The starting design was a nanobody (VHH) modelled against the tellurite resistance protein TerB from Bacteroidota, possibly a single domain of that protein. All structures and binding outcomes here came from a structure prediction model, and none was measured.

Target sequence: MTSFFEHQRSSFKRNYLRNLIVLASADGSLEAEEKALITRIGLRRGLKAWQIDELLQDTTKHDLFLPESVANRMNMLFDLMELVYANRQVNENEIIYIKGILVAFQLPLSVMDDLTKLFENGTPTSIQWRDFVDEICTSTVQSK

Starting nanobody: EVQLVESGGGLVQAGGSLRLSCVASGIINDNNLMAWYRQPPGNERDWVATIFRDFTAYADSVKGRFTVSRDNAKNTLYLQMNSLEPEDTATYYCWDLRDQIWGQGTLVTVSS

Co-folded model of the target and the binder:
Amino acid sequence: MTSFFEHQRSSFKRNYLRNLIVLASADGSLEAEEKALITRIGLRRGLKAWQIDELLQDTTKHDLFLPESVANRMNMLFDLMELVYANRQVNENEIIYIKGILVAFQLPLSVMDDLTKLFENGTPTSIQWRDFVDEICTSTVQSK
Amino acid sequence: EVQLVESGGGLVQAGGSLRLSCVASGIINDNNLMAWYRQPPGNERDWVATIFRDFTAYADSVKGRFTVSRDNAKNTLYLQMNSLEPEDTATYYCWDLRDQIWGQGTLVTVSS
Repeated sequence: MTSFFEHQRSSFKRNYLRNLIVLASADGSLEAEEKALITRIGLRRGLKAWQIDELLQDTTKHDLFLPESVANRMNMLFDLMELVYANRQVNENEIIYIKGILVAFQLPLSVMDDLTKLFENGTPTSIQWRDFVDEICTSTVQSK
Repeated sequence: EVQLVESGGGLVQAGGSLRLSCVASGIINDNNLMAWYRQPPGNERDWVATIFRDFTAYADSVKGRFTVSRDNAKNTLYLQMNSLEPEDTATYYCWDLRDQIWGQGTLVTVSS
């Protein structure tokens, strides 16, 4: 693998994780459970431990990172929702952030109700999530 | 440290218009998602409108009456409110996704 492609993939992964860190910091605090989950997601997404530690310590404000592919946007939405429900207490500011993400992805805010139902009793299975993504992708919503 | 300050609220008769402003102490740009929310007396905060790049979105209750816009050179977010109804009475807040901060709010009262 060339260093150019490794740099491009690393930049994407770092920006991806930054969105999650911004969500978790919605009330100005980063709880131990959220740090652990962000670390697990970062490793799952191919970041090295030192890269994740660097991102968790970074206090710089960053613009919203919008993945271009539908698949990456839906992966991010899943990770964001898992993070919202990590401590079983839903934070209002986190919900407001997710609604912002839905608008940025050009999804109707009614999708928030569907996401809440899907996650409120635990993380959905891979099959449940795939079915949800398929439904969203086959349903074209033009209203804003 | 970024701060948001809303202004332009006041008392207006039904059918009237107001323009709200939200001035940011930091730089805003097209990649910063910004929104207007409102809190009617005794109720929860409700979403009103969002702007991100060239994309705008509105709550059904305000579509066609309200227009969100921004002037990046002035670090200002606007909400143009036309055909105001008594149900639009609320404290209006601007919100910034990047910094996840709220303004202090500006009160809009629509009388019949």

Residues are numbered sequentially along each chain, without an antibody numbering scheme. The nanobody lay along a target helix, with its framework residues Y37 and W102 against target I96, and W95 of CDR3 against target I96 and Y97. Further along, binder L33 met target G100, binder T50, F52 and F55 covered target V103, A104 and Q106, and binder W47 reached target L109.

Beside this helix ran a target loop containing H62, D63, L64 and L66, contacted by binder N31, F52, L97 and R98. Binder Q100 extended to another helix at target V22.

## Round 1: Y58H

Binder Y58, in CDR2, had no consistent contact with the target. Replacing it with histidine made predicted binding much weaker.

The histidine made no regular contact either. Elsewhere, binder R53 gained contact with target L66, and binder R98 stopped packing against target D63. An indirect effect on loop shape is possible, but the local contacts did not explain the loss.

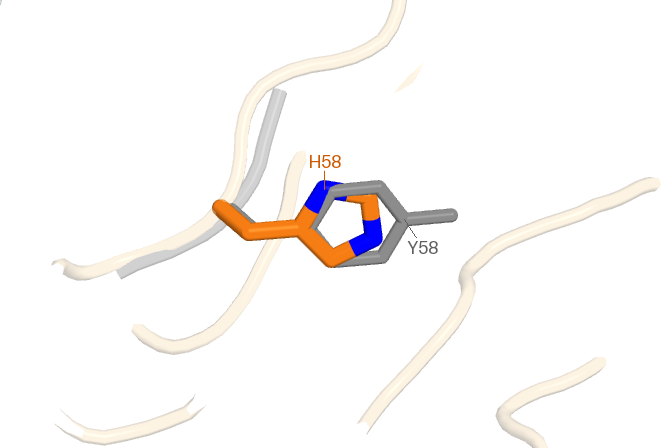
Y58H has no target residue near enough to draw; close-ups show the old side chain in gray, the new one in orange and target residues in blue. Throughout, dashed lines are the polar contacts of just the one model drawn; the text follows the consensus of the predictions, so the two can differ.

## Round 2: R98Y

In CDR3, binder R98 rested against target H62 and D63 and formed a salt bridge with D63. With tyrosine in its place, the design ranked far lower.

The variant could not be placed reliably on the target. Tyrosine is large but uncharged, so losing the charge pairing with D63 is a plausible cause.

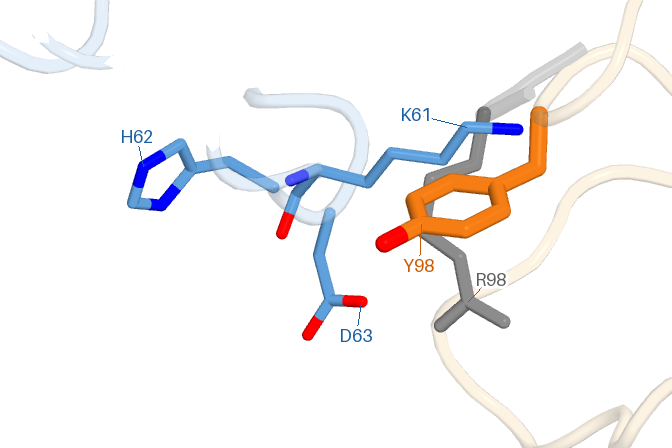
R98Y, shown with target K61, H62 and D63.

## Round 3: R98I

The same binder arginine, the partner of target D63, was changed to isoleucine. Computed binding went down sharply.

Again, no dependable binding orientation emerged. Neither an aromatic nor a branched hydrophobic residue had substituted for arginine, suggesting that this site depended on its charge and reach.

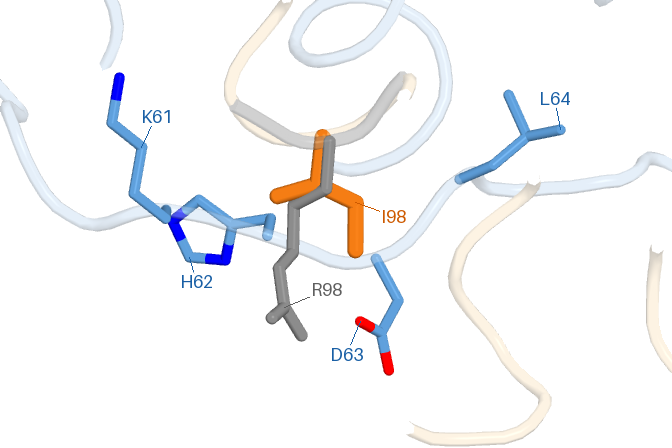
R98I laid onto the earlier design's pose, with target K61, H62, D63 and L64.

## Round 4: F55I

Binder F55, in CDR2, lay against target V103 and Q106. Changing it to isoleucine strengthened predicted binding, and F55I entered the working design.

I55 kept the contact with Q106 and gave up the one with V103. A compact, branched side chain may have fitted the end of the target helix more easily than a ring, although no new contact accounted for the gain.

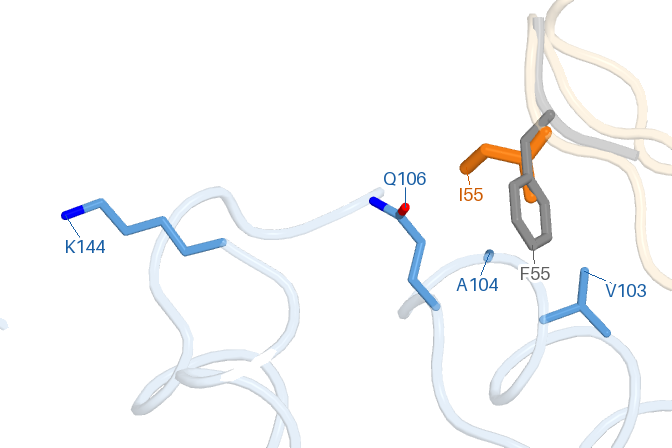
F55I, shown with target V103, A104, Q106 and K144.

## Round 5: L97Y

Binder L97, in CDR3, sat among target L64, Y97 and G100. A tyrosine at this binder position ranked lower, so the working design kept leucine.

The new tyrosine hydrogen-bonded to target N19 and Y97 and touched target V22, L64 and Y97. However, the G100 contact disappeared, as did the packing of binder R98 against target D63. The added hydrogen bonds may not have repaid the disturbance around them.

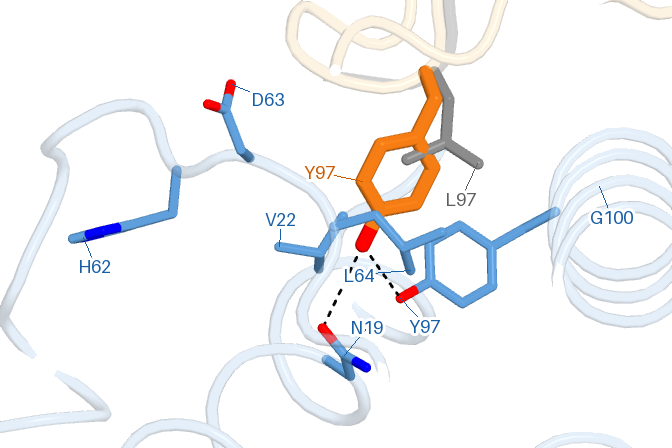
Binder L97Y among target N19, V22, D63, L64, Y97 and G100.

## Round 6: N32A/R98S

This round changed binder N32 of CDR1, which had no lasting target contact, together with R98, which engaged target H62 and D63. The pair was expected to hurt binding badly.

A32 only grazed target D63. S98 touched target K61 and hydrogen-bonded to the backbone of H62, while binder D99 gained packing and a salt bridge with K61. These contacts apparently could not replace the bridge to D63. That fits the earlier R98 results, though N32A may have shared the cost.

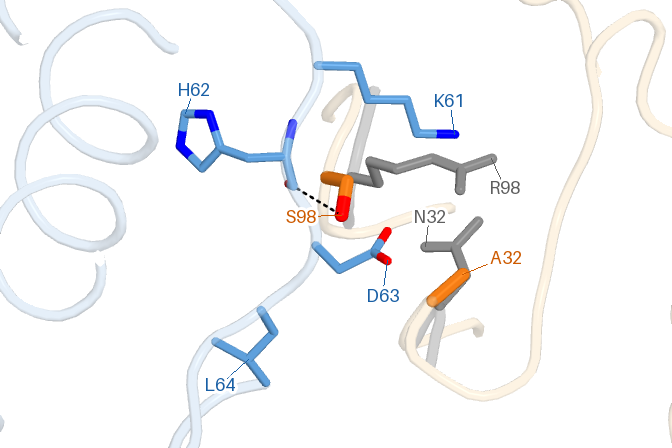
N32A/R98S, shown with target K61, H62, D63 and L64.

## Round 7: A57E/L97Y

Binder A57, a CDR2 residue touching target V103, became glutamate, while binder L97, among target L64, Y97 and G100, became tyrosine. Computed binding went up, and both changes joined F55I in the working design.

E57 stayed against V103. Binder Y97 now contacted target V22, D63, L64, Y97 and I101, with a backbone hydrogen bond to target Y97, and binder R98 gained contact with target K61. Since L97Y alone had ranked lower on the same background, A57E made the difference when tyrosine was present, perhaps by shifting how the nanobody sat. A57E was not tested alone.

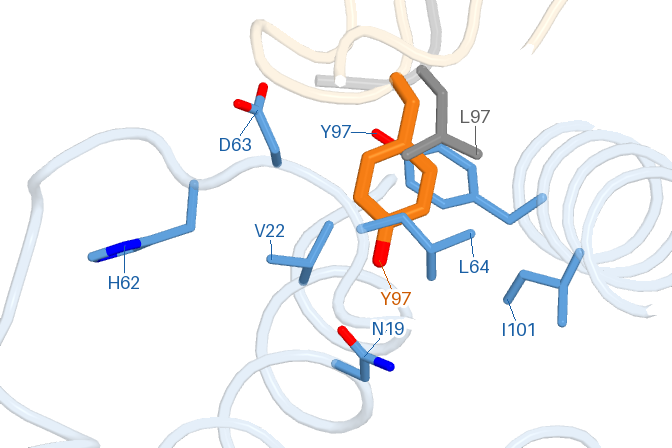
The L97Y change of this pair, with target V22, D63, L64, Y97 and I101.

## Round 8: N32F

In the new working design, binder N32 just brushed target D63. Phenylalanine here left predicted binding far weaker.

F32 found no stable partner, and binder Y97 lost its contact with D63. A bulky nonpolar ring probably suited this spot beside an acidic residue poorly, and it may have disturbed CDR3.

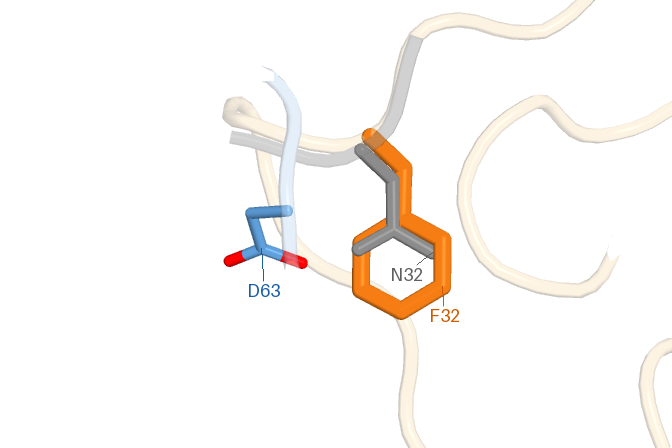
N32F, shown with target D63.

## Round 9: N32Q

Binder N32, at the fringe of target D63, was next lengthened to glutamine. Computed binding was essentially unchanged, and the working design kept asparagine.

Q32 made the same marginal contact. The position seemed to tolerate a longer polar amide without gaining anything from the extra reach.

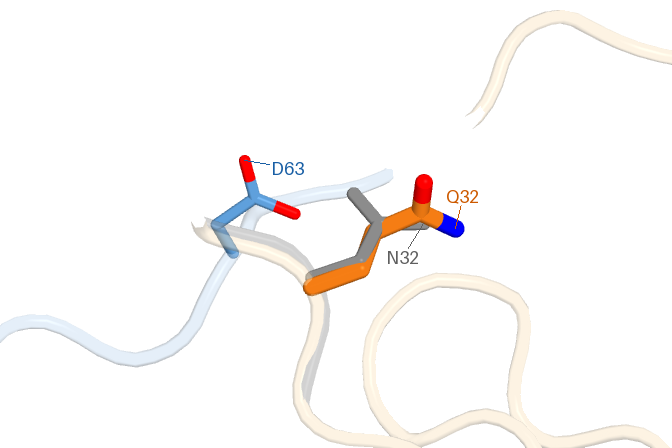
N32Q, shown with target D63.

## Round 10: T50S/E57R

Binder T50 and E57, both in CDR2, each touched target V103. Changed together to serine and arginine, they gave a design that ranked much lower.

Both still touched V103, and R57 added a hydrogen bond to the backbone of target L107. Across the interface, however, binder Y97 lost contact with target D63, and binder Q100 lost its hydrogen bond to the backbone of target V22. Removing a methyl group at 50, reversing the charge at 57, or both may have shifted CDR3.

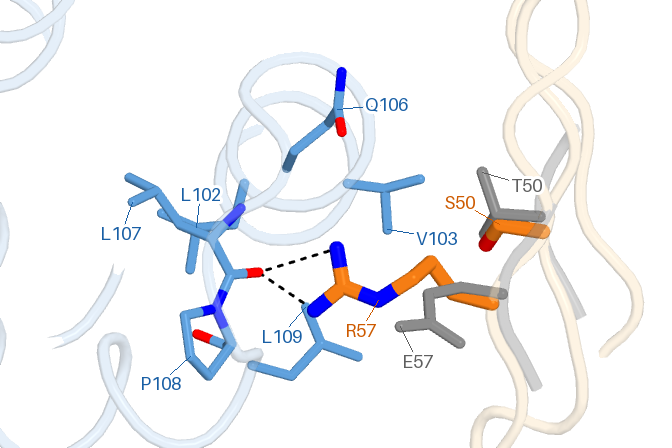
T50S/E57R, shown with target V103, Q106, L107 and L109.

## Round 11: N29I/I55L

Binder N29 of CDR1, which skimmed target D63, became isoleucine, and binder I55, against target Q106, became leucine. Computed binding fell steeply.

I29 had no persistent target contact, while L55 touched A104 as well as Q106. The cost could have come from losing a polar group near D63 or from altered branching at 55, and this round could not separate the two.

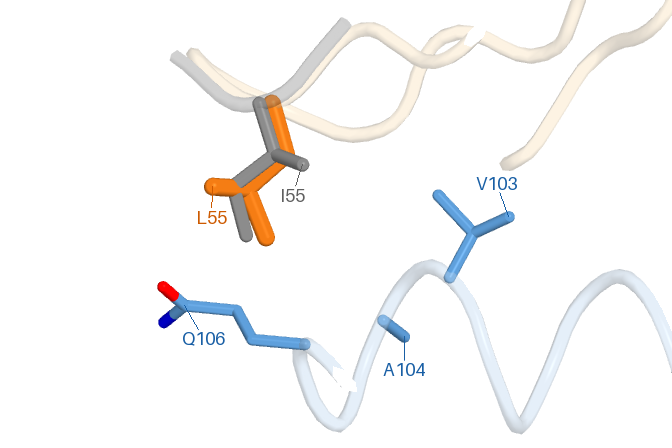
The I55L change of this pair, with target V103, A104 and Q106.

## Round 12: F52H/R98S

Binder F52 of CDR2 rested on target A104, while binder R98 lay along target K61 and H62 and paired with D63. Replacing them with histidine and serine was expected to hurt binding severely.

The prediction gave no trustworthy placement from which to read contacts. Every variant lacking R98 had now ranked far lower, which points to the salt bridge, although a more polar ring beside A104 may also have contributed.

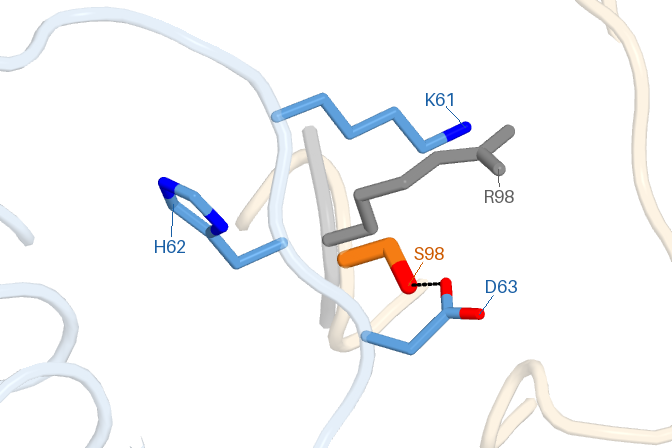
The R98S change of this pair, with target K61, H62 and D63.

## Round 13: D99N

Binder D99, in CDR3, made only glancing contact with target K61. Its neutral counterpart, asparagine, gave stronger predicted binding, and D99N was carried into the working design.

N99 remained at the edge of K61, and binder R98 no longer lay against target H62. These contacts did not explain the gain, especially as an acid near a lysine would usually look favorable. One possibility is that removing a negative charge next to R98 made CDR3 a better match for target D63.

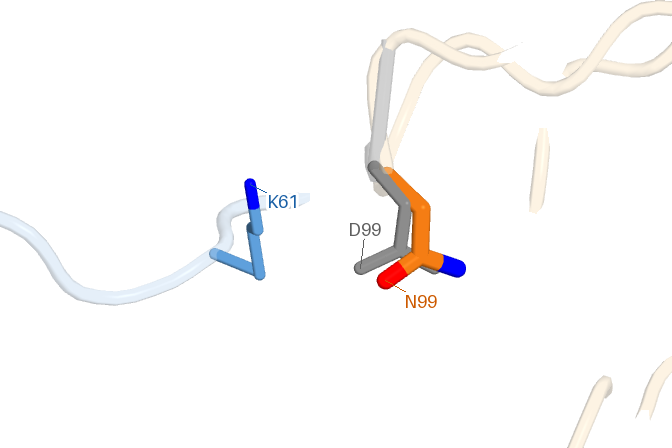
D99N, shown with target K61.

## Round 14: Q100W

Binder Q100, in CDR3, touched target V22 and Y97, hydrogen-bonding to both, through the backbone in the case of V22. The tryptophan variant ranked far below the working design.

W100 spread over target V22, A26, N93 and Y97 but made neither hydrogen bond, and binder W95 lost contact with target Y97. Broader coverage was apparently a poor trade for a well-placed amide.

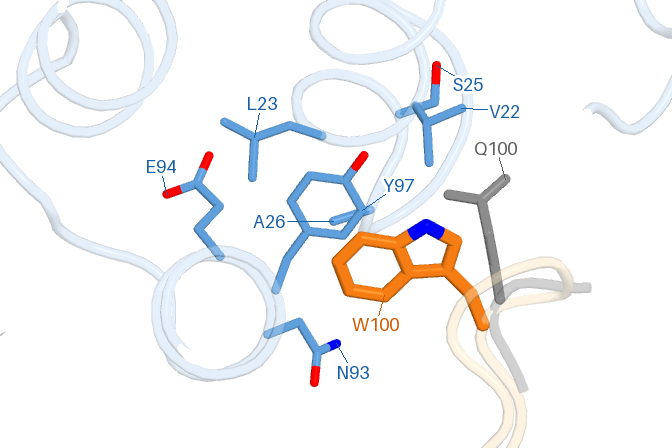
Q100W, shown with target V22, A26, N93 and Y97.

## Round 15: T50W

Binder T50, the small CDR2 residue against target V103, was enlarged to tryptophan. Predicted binding became much weaker.

The modelled complex was too uncertain to interpret. There was probably too little room for an indole ring between the nanobody and the target helix.

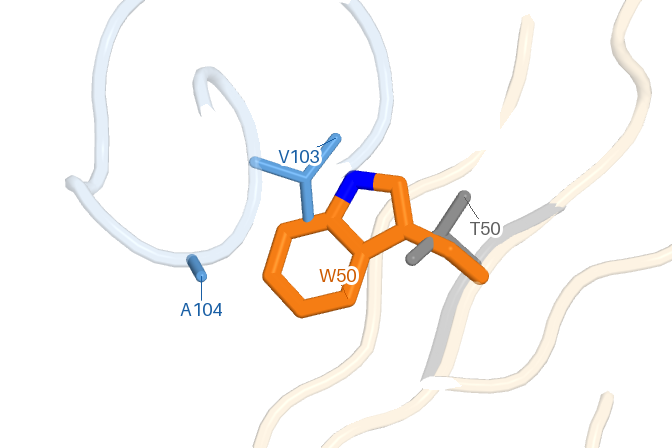
T50W laid onto the earlier design's pose, with target V103 and A104.

## Round 16: Y97K

Binder Y97 was nestled among target V22, D63, L64 and Y97. With lysine there, computed binding went down a long way.

The nanobody adopted a different pose, in which K97 formed salt bridges with target D27 and E94 and hydrogen-bonded to the D27 backbone. A charged side chain likely suited the original, largely hydrophobic site poorly, and the new salt bridges did not compensate for leaving it.

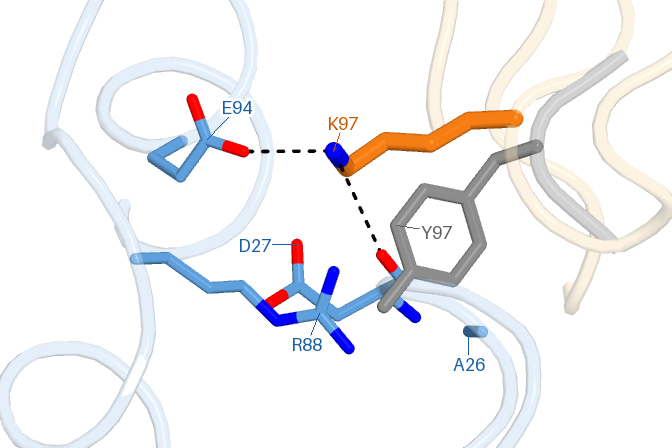
Binder Y97K, with the old binder laid onto the new pose beside target A26, D27, R88 and E94.

## Round 17: Q100Y

Binder Q100, with its hydrogen bonds to target V22 and Y97, was changed to tyrosine. This was expected to hurt binding greatly.

Y100 touched target V22, A26 and Y97 without either bond. Binder F52 and R98 picked up target L64 and H62, respectively, but binder W95 lost target Y97 and binder Y97 lost target D63. As with tryptophan, a ring seemed to sacrifice polar anchoring and unsettle its neighbors.

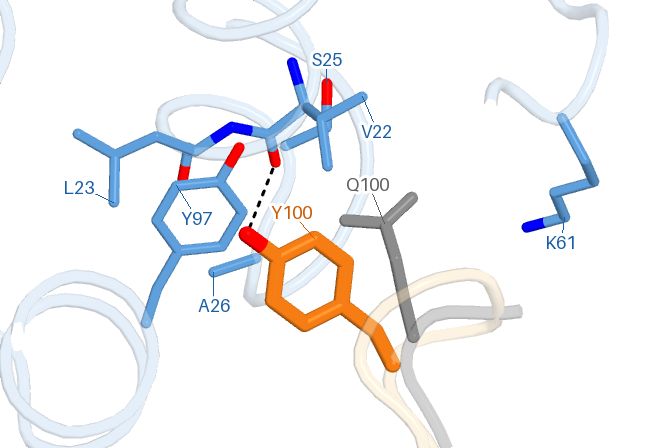
Q100Y, shown with target V22, A26, K61 and Y97.

## Round 18: L33M/Y97W

Binder L33 of CDR1, over target G100, became methionine, and binder Y97, among target V22, D63, L64 and Y97, became tryptophan. The combination ranked much lower.

M33 kept G100 and added target L64, while binder F52 gained target L64 and L66. W97 touched target L64, Y97 and I101 but not V22 or D63. Binder Q100 lost both its hydrogen bond to V22 and its packing against target Y97. The larger ring may have displaced Q100, although neither change was tested separately.

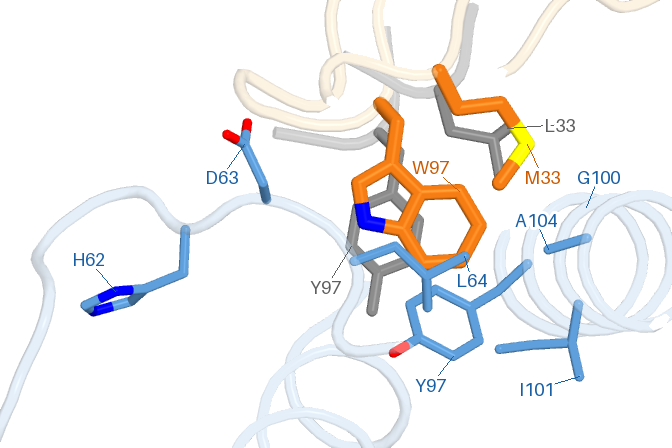
Binder L33M/Y97W, shown with target D63, L64, Y97, G100 and I101.

## The final design

The best design was the one reached in round 13, carrying F55I/A57E/L97Y/D99N. Its predicted binding was far stronger than that of the starting nanobody, and its interface was modelled with confidence.

Final nanobody: EVQLVESGGGLVQAGGSLRLSCVASGIINDNNLMAWYRQPPGNERDWVATIFRDITEYADSVKGRFTVSRDNAKNTLYLQMNSLEPEDTATYYCWDYRNQIWGQGTLVTVSS

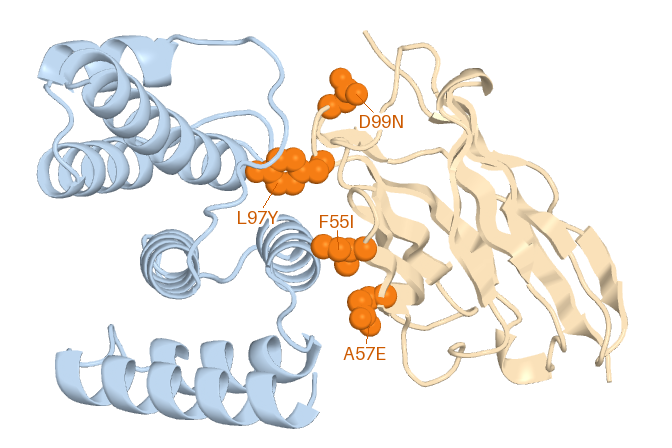
The whole final complex, with the target in pale blue, the binder in pale orange and side chains that differ from the start as orange spheres.

The predictions favor a binder that covers the target helix with hydrophobic side chains and holds specific polar contacts beside it. Binder Y37, W95 and W102 around target I96, L33 over target G100, F52 on target A104 and W47 on target L109 supplied that cover, though none was varied alone. The clearest polar preferences were arginine at binder 98, paired with target D63, and glutamine at binder 100, bonded to the backbone of target V22 and to target Y97.

Elsewhere on the binder, they favor threonine at 50, isoleucine at 55, a polar amide at 32, asparagine over aspartate at 99, and tyrosine at 97 when accompanied by glutamate at 57. Binder E44 remained near target E92, a possible repulsion that went untested.

The changes to avoid, by these predictions, are removing R98, replacing Y58 with histidine, placing lysine at 97, and introducing aromatic bulk at 32, 50 or 100. Added contacts repeatedly came with weaker predicted binding when they cost the CDR3 salt bridge or hydrogen bonds, so those are the interactions to preserve first.